Q: An arginine on one of the target's strands meets an aspartate from the binder. Which proteins are these?

A: The target is an (S)-ureidoglycine aminohydrolase cupin domain-containing protein from Micrococcales, possibly just one domain of it. An 86-residue minibinder faces it with helices 3 and 4. Every structure and outcome here is computed, and none is measured.

Q: I have these sequences.

Target: MNQQHHVAALRPLERDLGERSPKPTAVTDGMLEASDSLWGRAGLDVGYWECTPGRFTATRDGYTEICQILSGRVSIEVEGEAPVTLEAGDTLVMPSGWRGVWTVHETVRKLYVIVDDAPAP

Starting binder: MLTESQKIVEEYLKEAIKEGDKKLVRKILKKLAGKNRKFRYAINDWVNSMFEEVDDEEKKLEILDLIIKRLGKIGDYEEVLEEIKN

Structure prediction before any mutation:
């Protein structure tokens, strides 16, 4: 087990997530994203992500993501569902098998927790 | 050496995309990402988008170029090339 003391990230909105890069899943031009892992182990990753305005597709295949919006504003569209708009403080859970479209209205930053699916019995 | 291995691996990826071999593309890209956790999860998402949301071969190759630029400094192209041959 890879255990350490606690890990704390203060002032998450001031954290430098590194160089922004073009988002491969973007459907609009000019979207840039960056991310930085805070802590993790096999099957679990905790970190931050940010992305500039635009639209992109997303899937979660083999894992679930729990995230909280720290800043910005996004809308989530899933086929057959009404859109949901999220702002700072809001939580989104994208279970394994999830697919949808994100529309980023204002540059967004989120805390994410990614958990692998449980091994098949 | 690295440049030559990179060219060969990229040609394998381009051919796999042209043939619609999603599993091979995902396998190669995950090898290039190694144990970097942020890319392990992102690659599934990127490859799914490439094969499920994009019909145009040239657009798929543009997406591949974006992915390779992200992974190029992380991946060990020589190691990946040896594994593809075996």
């Amino acid at each position: 087990m890879n255990q350490q003391h606690h890990v704390a990230a203060l002032r998450p909105l001031e954290r430098d997530l590194g160089e922004r890069s073009p988002k491969p899943t973007a459907v609009t031009d000019g979207m840039l994203e960056a991310s930085d892992s805070l802590w993790g182990r096999a099957g679990l990753d905790v970190g931050y992500w940010e992305c500039t305005p635009g639209r992109f597709t997303a899937t979660r295949d083999g894992y679930t993501e729990i995230c909280q919006i720290l800043s910005g504003r996004v809308s989530i569209e899933v086929e057959g569902e009404a859109p949901v708009t999220l702002e700072a403080g809001d939580t989104l859970v994208m279970p394994s098998g999830w697919r949808g479209v994100w529309t980023v209205h204002e540059t967004v930053r989120k805390l994410y927790v990614i958990v692998d699916d449980a091994p098949a019995p | 050496m690295l440049t030559e291995s990179q060219k060969i691996v990229e040609e394998y990826l381009k051919e796999a995309i042209k043939e619609g071999d999603k599993k091979l593309v995902r396998k190669i890209l995950k090898k290039l990402a190694g144990k970097n956790r942020k890319f392990r999860y992102a690659i599934n998402d990127w490859v799914n988008s490439m094969f499920e949301e994009v019909d145009d071969e040239e657009k798929k190759l543009e997406i591949l170029d974006l992915i390779i630029k992200r992974l190029g400094k992380i991946g060990d192209y020589e190691e990946v090339l040896e594994e593809i041959k075996n």

Each round mutates the parent sequence, the best design so far. Does E53Q make it a better binder?

A: No, it's predicted to be no different. On helix 3, glutamine keeps the glutamate's contact with target T57 but loses its salt bridge to target R99, suggesting that bridge adds little.

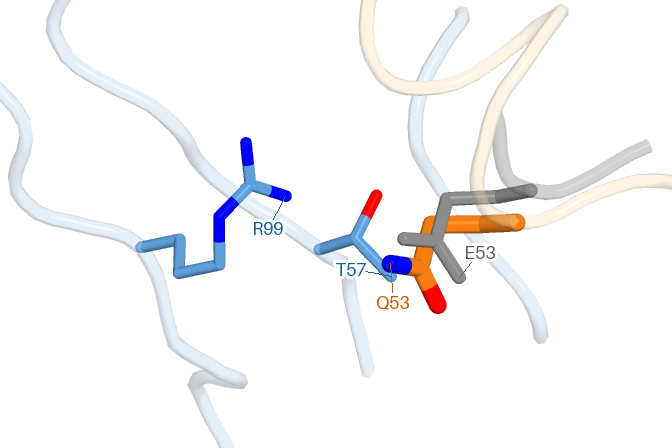
E53Q near target T57 and R99, with the old side chain gray, the new one orange and target residues blue. The close-ups each come from a single predicted structure, whose polar contacts are dashed; the discussion ignores those that don't recur across predictions.

Q: Should R70M go into affinity maturation?

A: No; it seems to undermine predicted binding. From helix 4, arginine forms a salt bridge with target E33 and a hydrogen bond to the target's P22 backbone. Methionine can make neither, and resting against target P24 apparently doesn't compensate.

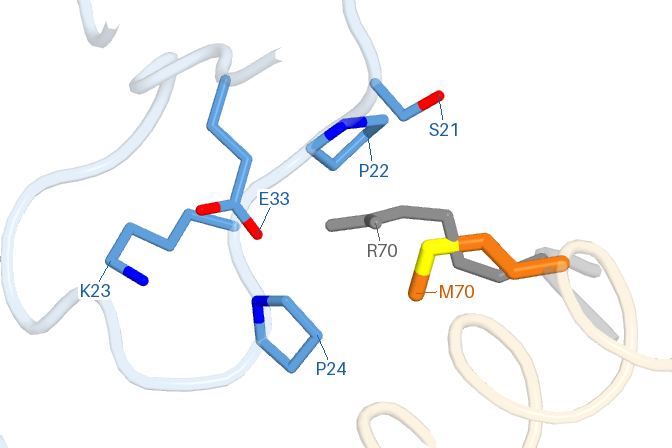
R70M with target S21, P22, P24 and E33.

Q: What happens to binding if we go with E52W?

A: It's roughly unchanged in the prediction. This helix 3 position trades a salt bridge with target R99 for packing against it, and binder E53 loses its bridge too. Charge pairing with R99 looks dispensable.

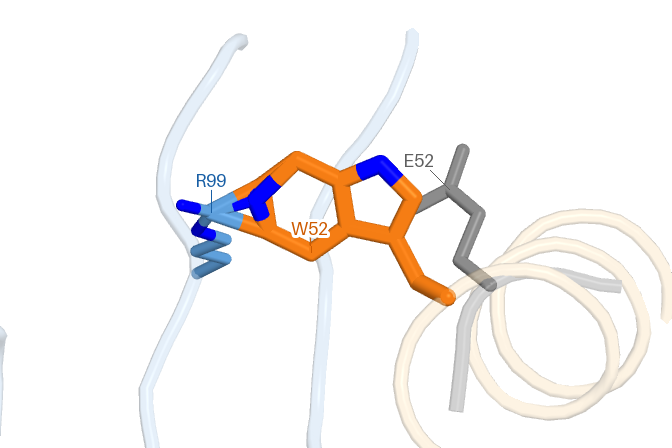
E52W beside target R99.

Q: Were the binder to carry K38Y, how would it fare against the parent sequence?

A: Likely better, by the prediction. The helix 3 lysine only grazes target S35 and D45, whereas tyrosine settles against target S35 and Y112, plausibly covering that strand surface better with its ring. Binder K73 also gains a salt bridge to target E19. K38Y joins the parent sequence.

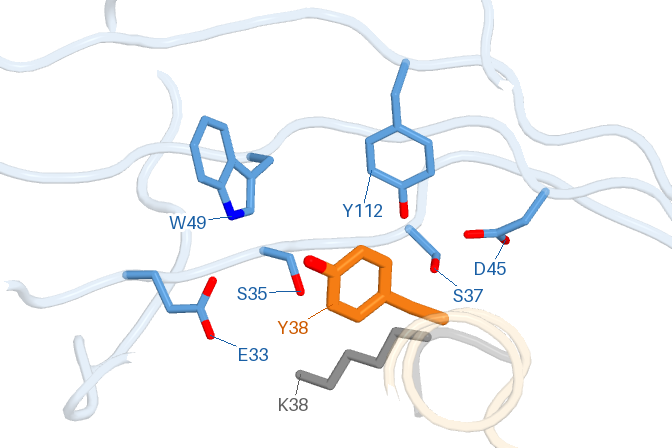
K38Y with target S35, D45 and Y112.

Q: If Y41R, N48Y and R70H were the only differences from the parent sequence, would binding remain the same?

A: No, predicted binding would fall sharply, and no reliable bound arrangement emerges. In the parent sequence, Y41 lies against target Y63, I114 and D116, N48 hydrogen-bonds to target T59 and D61, and R70 pairs with target E33. The blame can't be divided among the three mutations.

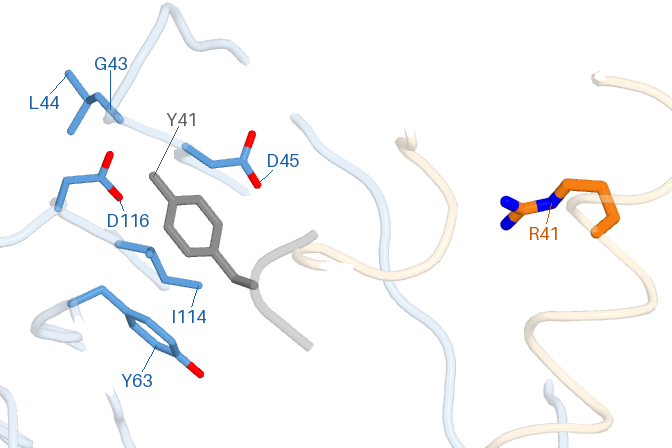
Y41R, laid onto the earlier design's pose, with target Y63, I114 and D116.

Q: Does W46F make this a better binder?

A: No, a far worse one, according to the prediction. Tryptophan on helix 3 rests on target P24. Phenylalanine keeps that contact and adds target T25, while binder Y38 leaves target Y112 and hydrogen-bonds to target E33. The larger ring may help seat the helix, but the contacts don't explain so large a drop.

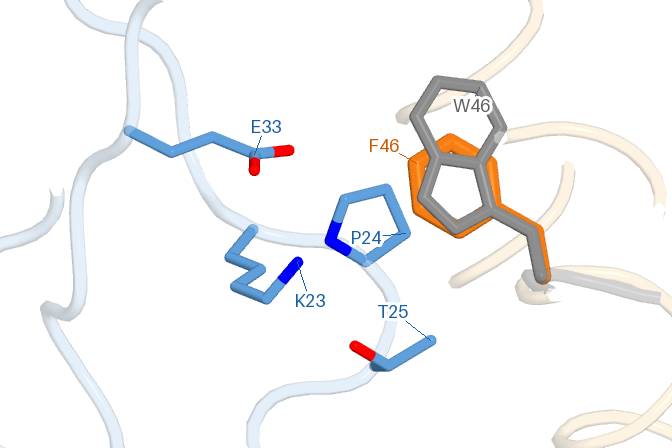
W46F with target P24, T25 and E33.

Q: Should R37I, N44Q and W46Y, all on helix 3, go forward together?

A: No; they are predicted to weaken binding. Isoleucine still touches target G40 and D45 but loses arginine's packing and backbone hydrogen bond with target R41. Glutamine preserves asparagine's bond to the target's D61 backbone. Tyrosine keeps target P24, adding T25 and a hydrogen bond to E33. No single mutation can be blamed.

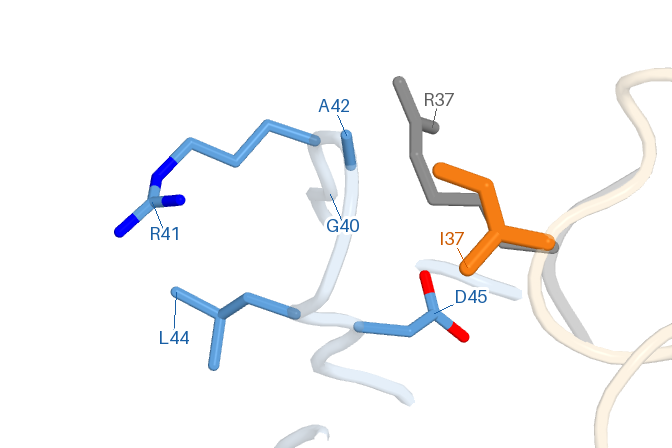
R37I with target G40, R41 and D45.

Q: What happens if we go with the binder mutation D45Y?

A: Predicted binding gets much weaker. This helix 3 aspartate hydrogen-bonds to both the backbone and side chain of target T59 and forms a salt bridge with target R60. Tyrosine replaces all that with a hydrogen bond to target K23. Binder N44 and N48 lose bonds too, suggesting that the surrounding polar network is disturbed.

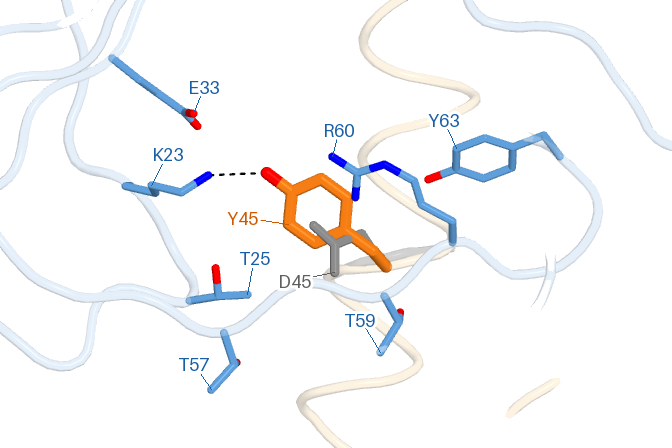
D45Y with target K23, T59 and R60.

Q: With I8K, Y41F and G75A, how would the binder fare against the parent sequence?

A: It's expected to do better. Phenylalanine gives up tyrosine's hydrogen bond to target D116 but keeps packing against target Y63, I114 and D116, adding G43, L44, D45 and V115. Shedding the hydroxyl may let the ring nestle more closely. Positions 8, on helix 1, and 75, in a loop, make no lasting target contact before or after, though they could act through the fold. All three carry forward and share the credit.

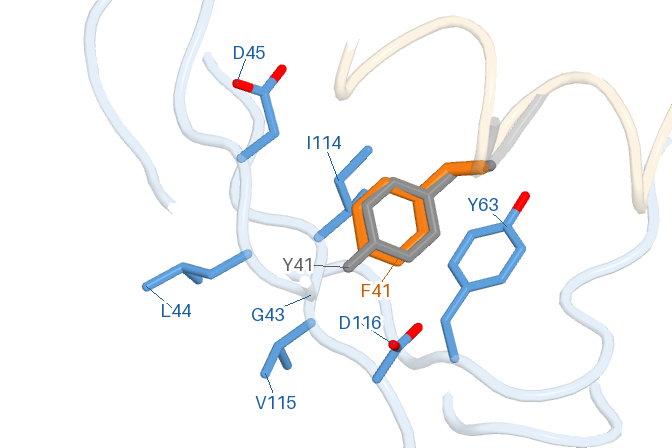
Y41F with target G43, L44, Y63, I114, V115 and D116.

Q: If E53V were the only difference, would binding remain the same?

A: Yes, about the same in the prediction. Valine touches target T57 just as glutamate does. As with glutamine earlier, the charge appears unnecessary.

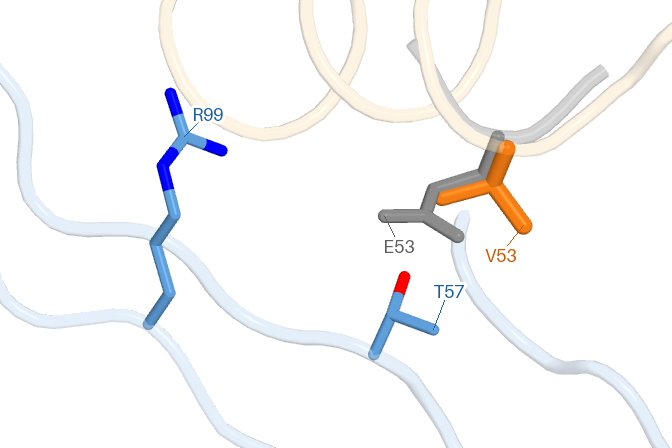
E53V near target T57 and R99.

Q: Does D45L make this a better binder?

A: No, it's predicted to be far worse, with no dependable placement on the target. Leucine is branched like aspartate, but lacks the oxygens that bond to target T59 and the charge that pairs with target R60. Shape alone seems insufficient.

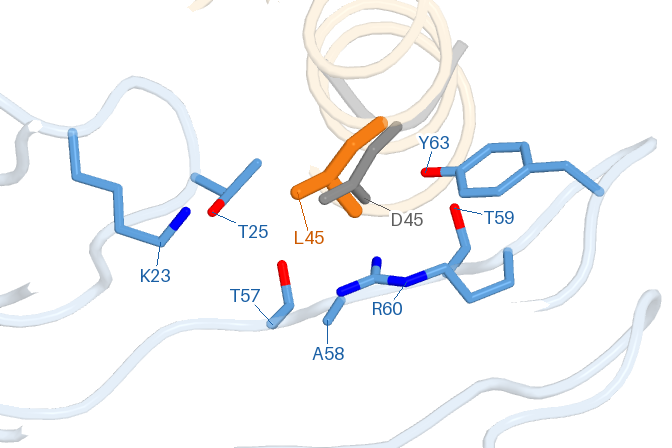
D45L, laid onto the earlier design's pose, with target A58, T59 and R60.

Q: Should R37A, N44R and L66T go into affinity maturation?

A: No; together they seem to reduce predicted binding. Alanine loses the salt bridge to target D45 and the packing against target G40 and R41. R44 keeps the bond to the target's D61 backbone and adds a salt bridge to target D116. On helix 4, T66 keeps leucine's contact with target P22 and adds P24. Removing R37 may outweigh these gains, but it isn't isolated.

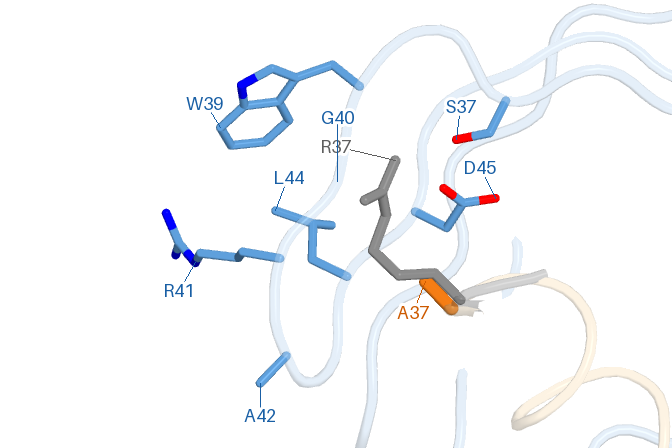
R37A with target G40, R41 and D45.

Q: What happens to binding if we go with S49H?

A: It improves in the prediction. In the parent sequence, this helix 3 serine touches only target T25. Histidine keeps that contact, reaches target T57 and hydrogen-bonds to it. A larger, polar ring plausibly suits the space between two threonines. S49H enters the parent sequence.

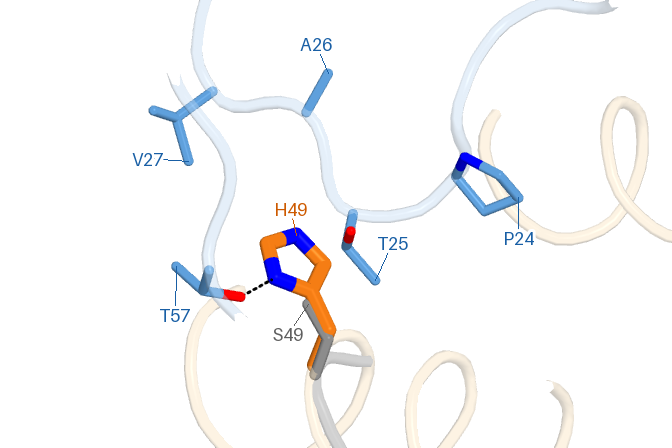
S49H with target T25 and T57.

Q: Were the binder to carry E52D, how would it fare?

A: Likely on par with the parent sequence, as modelled. The shorter aspartate still forms the salt bridge to target R99, so the extra reach seems unneeded.

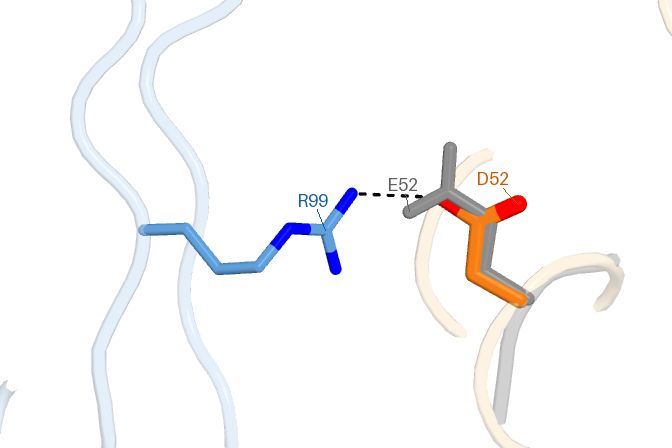
E52D beside target R99.

Q: If D45M, H49F and R70N were the only differences, would binding remain the same?

A: No, computed binding would drop steeply. Methionine keeps contact with target A58 but loses the bonds to target T59 and R60. Phenylalanine touches target T25 and T57 without histidine's hydrogen bond. Asparagine bonds to the target's P22 backbone but gives up the salt bridge to target E33. Earlier rounds make position 45 a suspect, though all three may contribute.

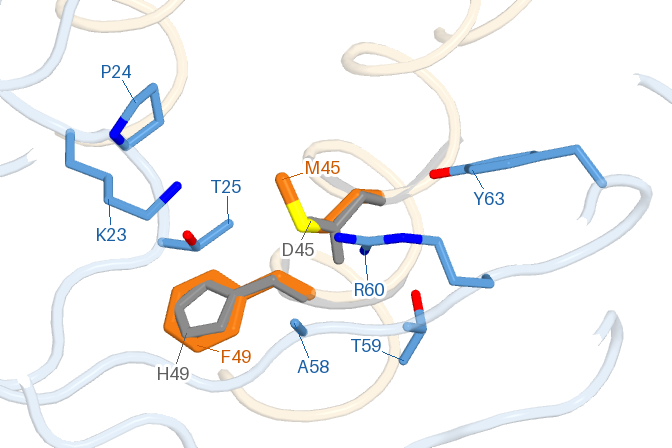
D45M and H49F with target T25, A58, T59 and R60.

Q: Does D45V make this a better binder?

A: No, a far worse one in the prediction. Valine merely brushes target T59, R60 and their neighbors, making none of aspartate's polar bonds. Binder F41, N44 and H49 also lose contacts. Large or small, the uncharged replacements tried here all fare badly, which points to the carboxylate itself.

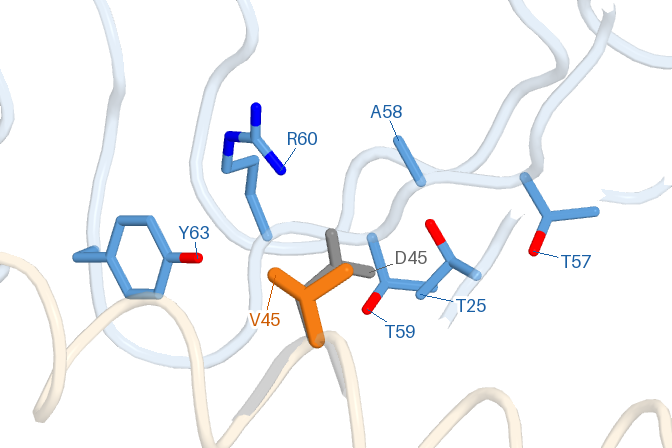
D45V with target T57, A58, T59 and R60.

Q: Which design comes out best overall?

A: The one carrying I8K, K38Y, Y41F, S49H and G75A. It is predicted to bind far better than the start, with a confidently modelled interface.

Final binder: MLTESQKKVEEYLKEAIKEGDKKLVRKILKKLAGKNRYFRFAINDWVNHMFEEVDDEEKKLEILDLIIKRLGKIADYEEVLEEIKN

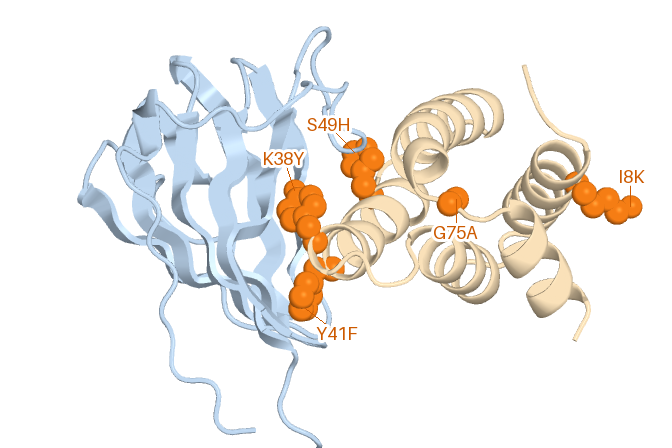
The final complex, with the target pale blue, the binder pale orange and the side chains that differ from the start as orange spheres.

Q: So what does this target want from a binder?

A: The predictions favor an aspartate at binder position 45, bonding to target T59 and R60, with N44 and N48 bonding to target D61 nearby. Around that polar center they favor rings: Y38 against target S35 and Y112, W46 on target P24, and H49 between target T25 and T57. F41 fits among target L44, Y63 and I114, although its benefit is seen only alongside other mutations.

They also favor binder R70 pairing with target E33 and, less certainly, R37 pairing with target D45. Binder positions 52 and 53 tolerate the substitutions tried. The mutations to avoid are hydrophobic or aromatic replacements for binder D45, shrinking W46 to phenylalanine, and removing the charge at position 70.